Scientist: How does a small helical binder grip a site made largely of loops, where exposed backbone lies among charged and hydrophobic side chains? The target is a DUF892 family protein from Bacteroidota, and the minibinder has 68 residues.

Target: MSLRALKKELNQMDKTEIINLILDMYKKIPDAKNFLDIFTTGDIEKLTDKYKNEIERYIYPHGRDMVLRETEARKIIRTVRKMKITQLNVALELHYVSCCLEIIDDFGYWEENYYVAMEKMFDNAINGINEMGMEEKYLEQIRTLSYKASEFGLELQY

Starting binder: SELLAVLSPEDRLKLRFMVQAYRKNGNPYAKENAREWMRKLGVSEDQIDAILDLGFDPDFDEDELDQN

Backbone model:
């Protein structure tokens, strides 16, 4: 059974049938319960905002800590990826790219490794979006990032 | 330094970041990035040269850029 086939089956169910399927999974499968608990309290949005702020603190200069620490920001994302929440991963990976582009806009050019890491993070986000089948939801955000990158001579492919 | 007074306090902090980009991050473009940025601010070429010679001097204490 592929993800695409599951989506087709779910689209043929009414709302009540889908709710009951999810509730049955919640009751019978401990790992499903743990995963679904993240969504039922609004925690996913708070968790996303928390990690976005941590990423920003490592990339944006502030106070006396004016050192760009993009490696530490990537470490946060790598740690978060262990949770296997694709929606969260995509949000943080796109945010990392956005922050890195803002640094170029504000402070100028960086060495090749900076751009390679940014491109890899963008590619990871594209892969995650495709896995979720949510290309339309993210298209405007992706186009905005790609356009901004092109102003600096960078081609972010999607 | 009176030379640094050409830059606002906010702009001195930005220059501090560019100096740290060289010293701590190893960014080989940091000095030229700072030059282009100061040109956009309208700083004269002679003052830009002097500021960069001061700020990128290995003996210069970058904490002087967040004073005042």
């Amino acid at each position: 059974m592929s993800l695409r086939a599951l989506k087709k089956e779910l689209n043929q169910m009414d709302k009540t049938e889908i709710i009951n399927l999810i509730l049955d999974m919640y009751k019978k499968i401990p790992d499903a319960k743990n995963f679904l608990d993240i969504f039922t309290t609004g925690d996913i949005e708070k968790l996303t905002d928390k990690y976005k702020n941590e990423i920003e603190r490592y990339i944006y200069p502030h106070g006396r800590d004016m050192v760009l620490r993009e490696t530490e920001a990537r470490k946060i994302i790598r740690t978060v990826r262990k949770m296997k929440i694709t929606q969260l991963n995509v949000a943080l990976e796109l945010h990392y790219v956005s922050c890195c582009l803002e640094i170029i806009d504000d402070f100028g050019y960086w060495e090749e490794n900076y751009y390679v890491a940014m491109e890899k993070m963008f590619d990871n986000a594209i892969n995650g979006i495709n896995e979720m089948g949510m290309e339309e939801k993210y298209l405007e955000q992706i186009r905005t990032l790609s356009y901004k990158a092109s102003e600096f001579g960078l081609e972010l492919q999607y | 330094s009176e030379l640094l007074a050409v830059l606002s306090p906010e702009d001195r902090l930005k220059l501090r970041f560019m100096v740290q980009a060289y010293r701590k991050n190893g960014n080989p473009y940091a000095k030229e990035n700072a030059r282009e940025w100061m040109r956009k601010l309208g700083v004269s070429e002679d003052q830009i040269d002097a500021i960069l010679d001061l700020g990128f001097d290995p003996d210069f204490d970058e904490d002087e850029l967040d004073q005042n």

Colleague: It has to combine hydrogen bonding with a close fit. All structures and outcomes here are predictions, with no measurements behind them.

Scientist: Take N25T first. The binder's N25, in helix 2, hydrogen-bonds to the backbone of target L68 and touches L68 and W110.

Colleague: The mutant is predicted to bind far worse, and no reliable bound arrangement emerges. Threonine is shorter and branches near the backbone, so it may not reach the target loop.

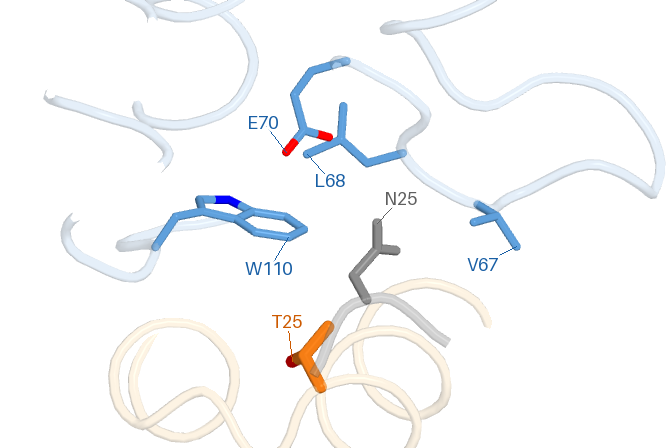
N25T is overlaid on the earlier pose, with the old side chain gray, the new one orange, and target V67, L68, E70 and W110 blue. Only one of the repeated predictions is pictured each time, with dashes for its possible hydrogen bonds; the text goes by what most predictions agree on, which may be fewer bonds.

Scientist: What about F17K? In the same helix, F17 lies against target P61, M66, V67, L68, F107 and W110.

Colleague: That is a large predicted gain, and it becomes the current lead. K17 hydrogen-bonds to the backbone of target G63 while touching R64, M66 and F107. Binder L13 and N25 also gain contacts. Lysine probably suits this spot because its carbon chain keeps some packing while its amine satisfies a backbone carbonyl.

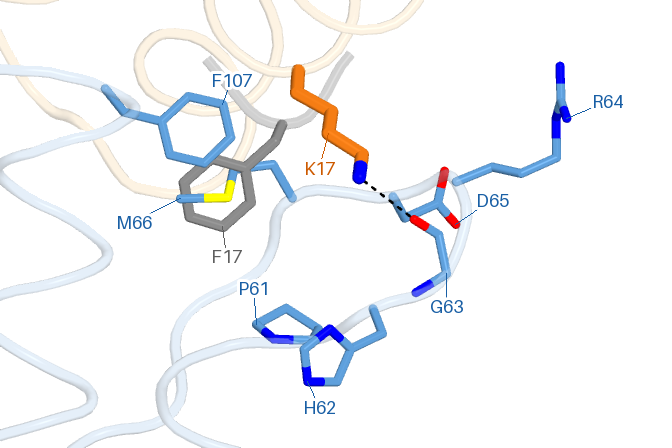
F17K is shown with the target's P61 to M66 stretch and F107.

Scientist: And K24W/P28N? Binder K24, in helix 2, touches target V67, and P28, in the following loop, touches target E111.

Colleague: Together they are expected to hurt badly. W24 finds no stable partner, N28 makes a backbone hydrogen bond to E111, and binder N25 loses V67. This pair alone cannot tell us which substitution is responsible.

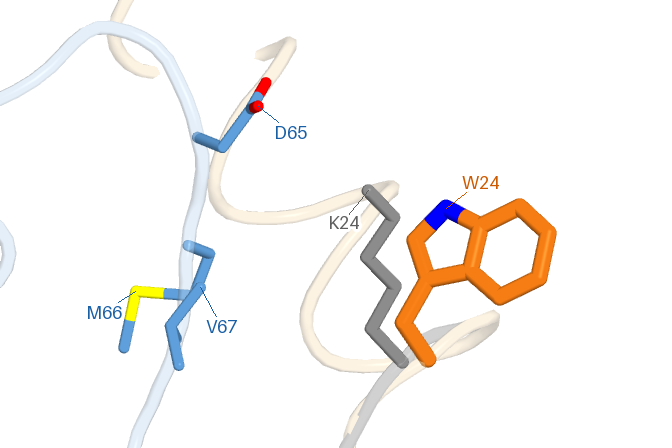
K24W is shown beside target D65, M66 and V67.

Scientist: In binder helix 3, Y29 rests against target Y109, W110 and E111. What does Y29W do?

Colleague: It is predicted to diminish binding sharply. The complex is too uncertain to read contacts from, but the larger double ring may not fit where tyrosine does.

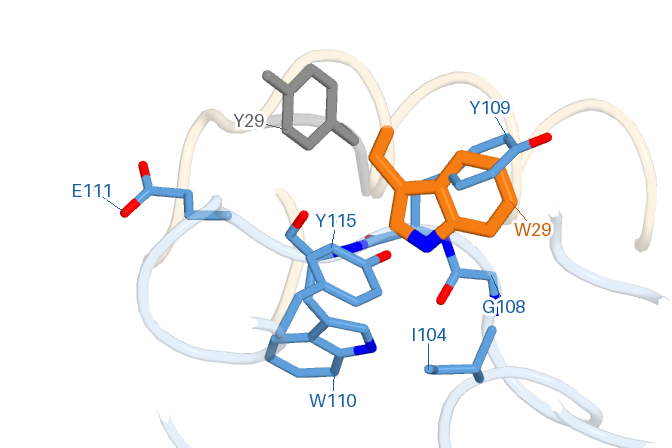
Y29W is overlaid on the earlier pose near target G108, Y109, W110 and E111.

Scientist: Back in helix 2, A21 touches target W110. How does A21R fare?

Colleague: It is predicted to be very damaging, and the binder has no convincing placement. A long, charged side chain is probably hard to accommodate in these hydrophobic surroundings.

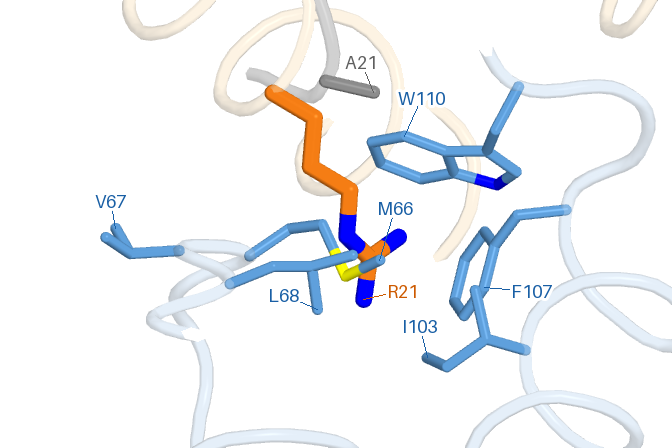
A21R is overlaid on the earlier pose among target M66, L68, F107 and W110.

Scientist: What of R16W? In helix 2, R16 hydrogen-bonds to the backbone of target R64 and forms a salt bridge with D65.

Colleague: A large predicted loss follows, with no dependable model of the complex. Tryptophan cannot pair with D65's negative charge, which suggests that a positive side chain matters here.

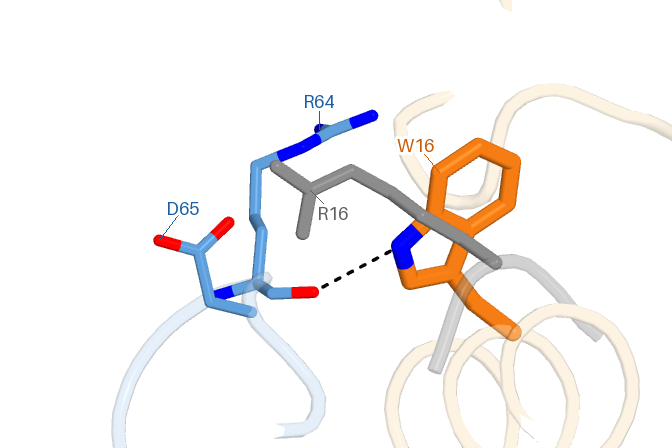
R16W is shown with target R64 and D65.

Scientist: Suppose Y29I replaces the binder ring that lies along target Y109, W110 and E111.

Colleague: That mutant is predicted to bind much worse than the current lead. I29 touches only target G108. Binder K17 gains contacts, but K14 lets go of target D106 and F107, and K24 of V67. A short, branched side chain apparently cannot cover the surface that tyrosine does.

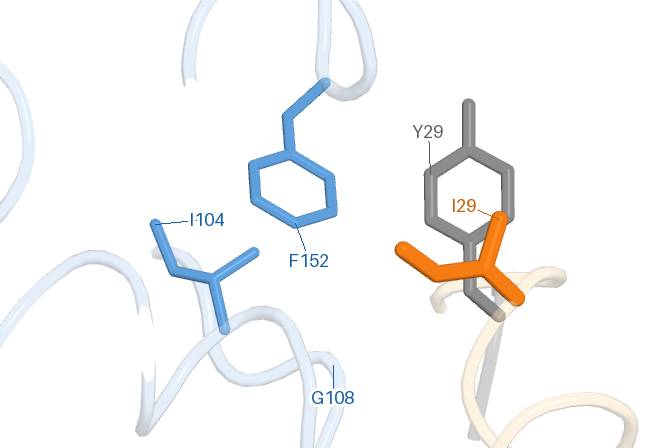
Y29I is shown near target I104, G108 and F152, with the old binder overlaid on the new pose.

Scientist: And A21V, where the binder's alanine meets target W110?

Colleague: It is expected to hurt a great deal. The binder shifts, and V21 meets target M66 and Y109. Binder K14 loses its hydrogen bond, and R16 comes close to the like-charged target R64. Branching so near the helix backbone may force the displacement.

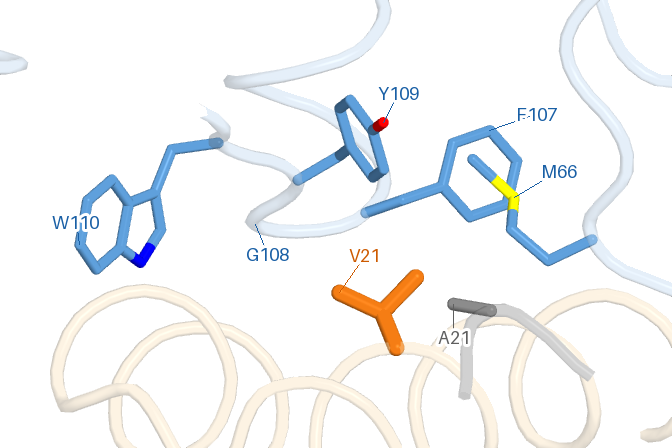
A21V is shown with target M66, F107, Y109 and W110.

Scientist: What does P28N do by itself, at the binder loop's contact with target E111?

Colleague: It brings a large predicted loss. N28 has no lasting contact, the binder moves, and despite some new contacts its K14 loses target D106 and F107. So this substitution needs no help from K24W to do harm. Proline's rigidity may hold the loop in shape.

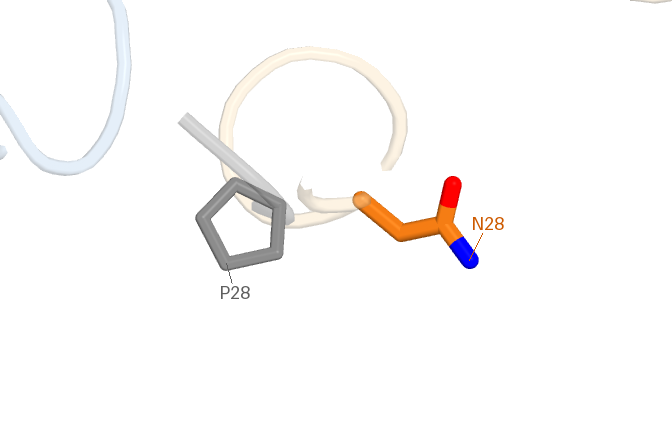
P28N is shown with the old binder overlaid on the new pose and no target residue near enough to draw.

Scientist: In the current lead, N25 hydrogen-bonds to the backbones of target M66 and L68 and touches V67 and W110. What about N25H?

Colleague: It is predicted to be tolerated, with binding about unchanged, so the current lead keeps asparagine. H25 retains the bond to M66 and touches all four residues. Histidine is compact and polar, and its extra packing may offset the missing bond to L68.

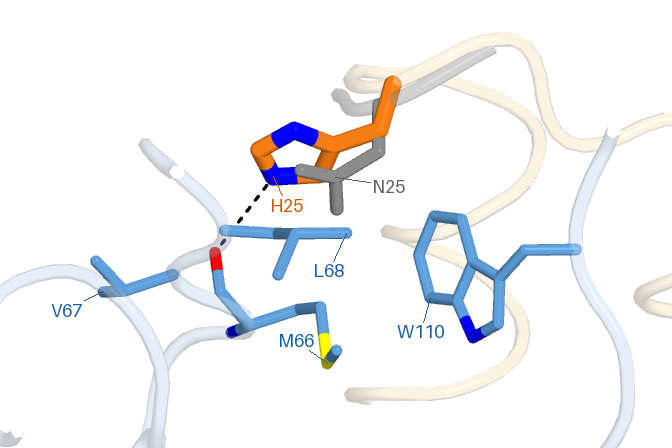
N25H is shown with target M66, V67, L68 and W110.

Scientist: Consider R16K/M18F, both in helix 2. R16 holds the target's R64 backbone and D65, while M18 touches target F107.

Colleague: The pair is predicted to boost binding and becomes the current lead. K16 keeps both the hydrogen bond and the salt bridge, and F18 lies against F107. Binder Q20 gains contact with target M66, while Y29 loses target Y109. Contact between two aromatic rings could explain the gain, but neither substitution can be credited separately.

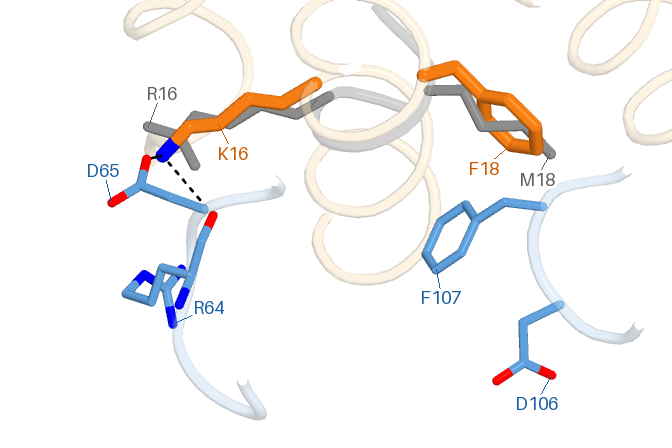
R16K/M18F is shown with target R64, D65, D106 and F107.

Scientist: Earlier in that helix, L13 leans on target R64. How does L13M compare?

Colleague: It is predicted to bind worse. M13 still touches R64, but binder K16 loses its bond to that residue's backbone. The more flexible methionine may support this part of the loop less well.

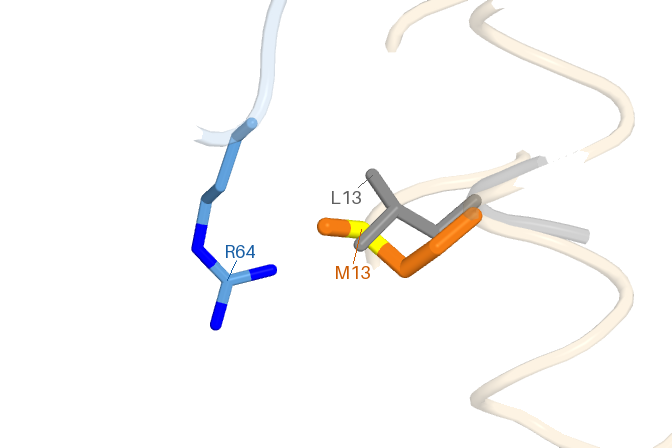
L13M is shown beside target R64.

Scientist: Its neighbour K14 hydrogen-bonds to the backbone of target D106 and lies along F107. What happens with K14A?

Colleague: The predicted loss is large. A14 makes no stable contact, and binder K16, K24 and Y29 each lose an interaction too. Lysine's reach probably anchors the helix in a way that a methyl group cannot.

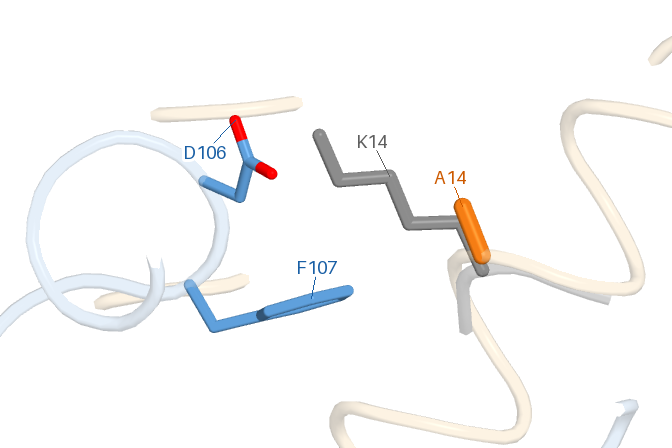
K14A is shown with target D106 and F107.

Scientist: What about A21L, again at the binder's contact with target W110?

Colleague: It is predicted to be advantageous, and this mutant becomes the current lead. L21 reaches target M66, L68, F107 and W110, although binder Q20 and N25 each give up a contact. Leucine seems to fill a hydrophobic hollow, lacking arginine's charge and branching farther out than valine.

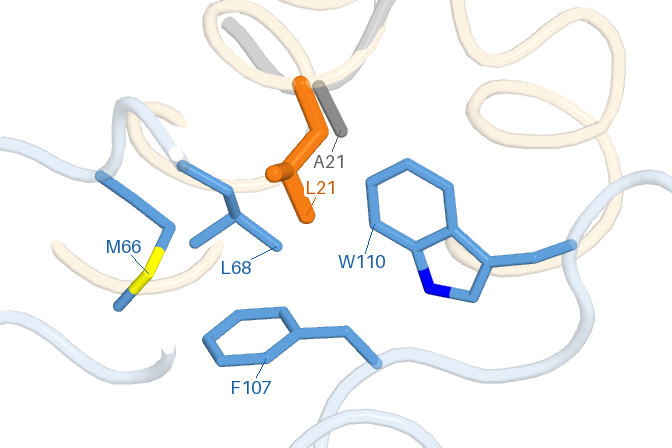
A21L is shown among target M66, L68, F107 and W110.

Scientist: Binder N25 now bonds to the backbone of target L68 and touches L68 and W110. And N25Y?

Colleague: That is predicted to be strongly damaging. Y25 keeps the bond and touches M66 and L68, but no longer W110, and binder K16, L21 and K24 each lose a contact. Tyrosine may be too bulky for a space that accepts asparagine or histidine.

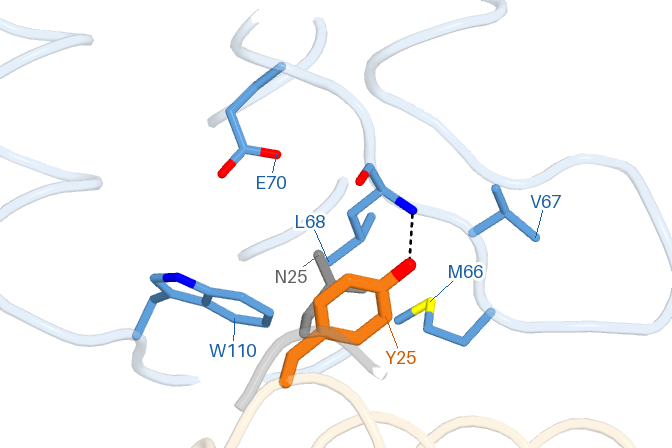
N25Y is shown with target M66, V67, L68, E70 and W110.

Scientist: How about F18D, where the binder's ring meets target F107?

Colleague: The mutant is predicted to bind far worse, with no trustworthy bound structure. Aspartate likely removes hydrophobic cover from F107 and puts a negative charge near the target's acidic D106.

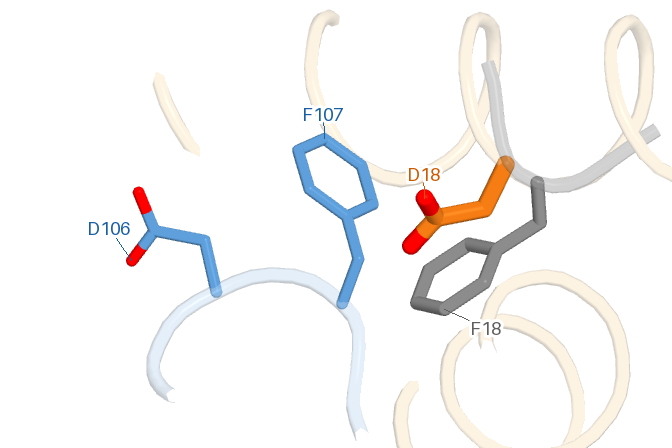
F18D is overlaid on the earlier pose beside target D106 and F107.

Scientist: In the current lead, Y29 again touches target Y109, W110 and E111. What does Y29R do?

Colleague: It is expected to hurt severely. R29 touches only target G108, binder L21 and N25 lose W110, and N27 loses its bond to the Y109 backbone. Tyrosine may help seat that whole target loop against the binder.

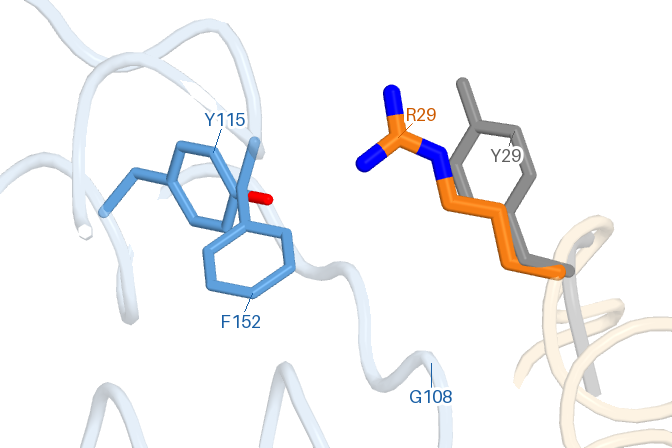
Y29R is shown near target G108, Y115 and F152, with the old binder overlaid on the new pose.

Scientist: And K14R/Y29K? Binder K14 holds target D106 and F107, while Y29 covers Y109 through E111.

Colleague: Together they are predicted to diminish binding greatly. R14 only grazes D106, K29 touches target G108, and binder L21 loses L68 and W110. The blame cannot be divided, though the pattern at position 29 resembles that with isoleucine and arginine.

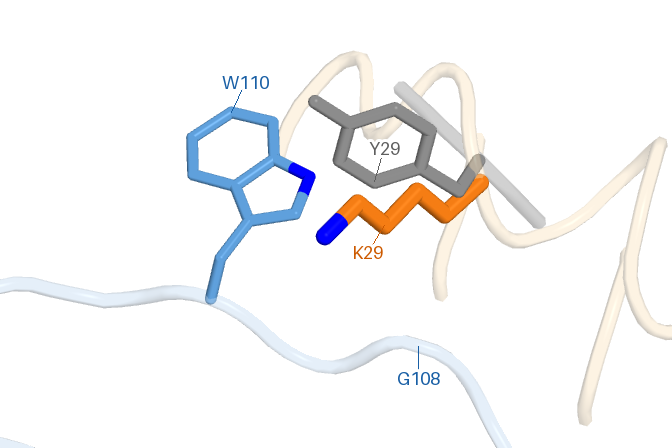
Y29K is shown near target G108 and W110, with the old binder overlaid on the new pose.

Scientist: Which design comes out best overall?

Colleague: The one carrying R16K/F17K/M18F/A21L. It is predicted to bind far better than the starting binder, and its interface is modelled with confidence.

Its sequence: SELLAVLSPEDRLKLKKFVQLYRKNGNPYAKENAREWMRKLGVSEDQIDAILDLGFDPDFDEDELDQN

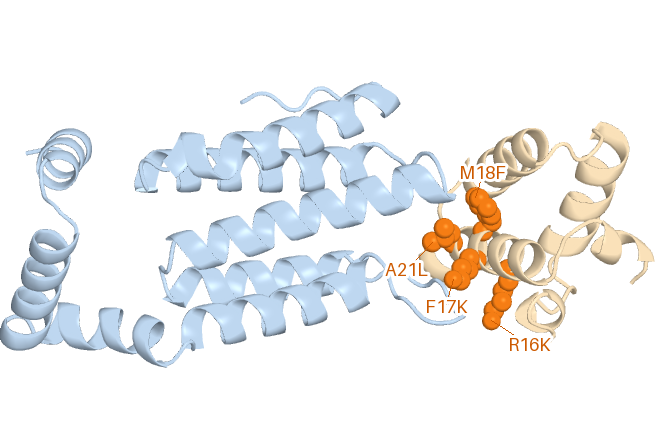
The final complex shows the target in pale blue and the binder in pale orange, with the R16K/F17K/M18F/A21L side chains as orange spheres.

Scientist: So what does this target want from a binder?

Colleague: The predictions favor a helix that bonds to exposed target backbone around a hydrophobic centre. Binder lysines at 14, 16 and 17 reach the backbones of target D106, R64 and G63 respectively, and K16 also pairs with D65. Leucine at 21 fills the space among target M66, L68, F107 and W110, a hydrophobic residue such as phenylalanine at 18 covers F107, and leucine at 13 rests against R64. Farther along the binder, they favor asparagine or histidine at 25 for backbone hydrogen bonding, proline at 28 in the loop, and tyrosine at 29 against target Y109 through E111.

They disfavor shortening 14 to alanine, putting tryptophan at 16 or an acid at 18, and using arginine or valine at 21 or threonine or tyrosine at 25. Every replacement tried for Y29 comes with a large predicted loss. Added bulk is no general remedy, since each side chain needs the reach, shape and polarity that suit its own patch of the target.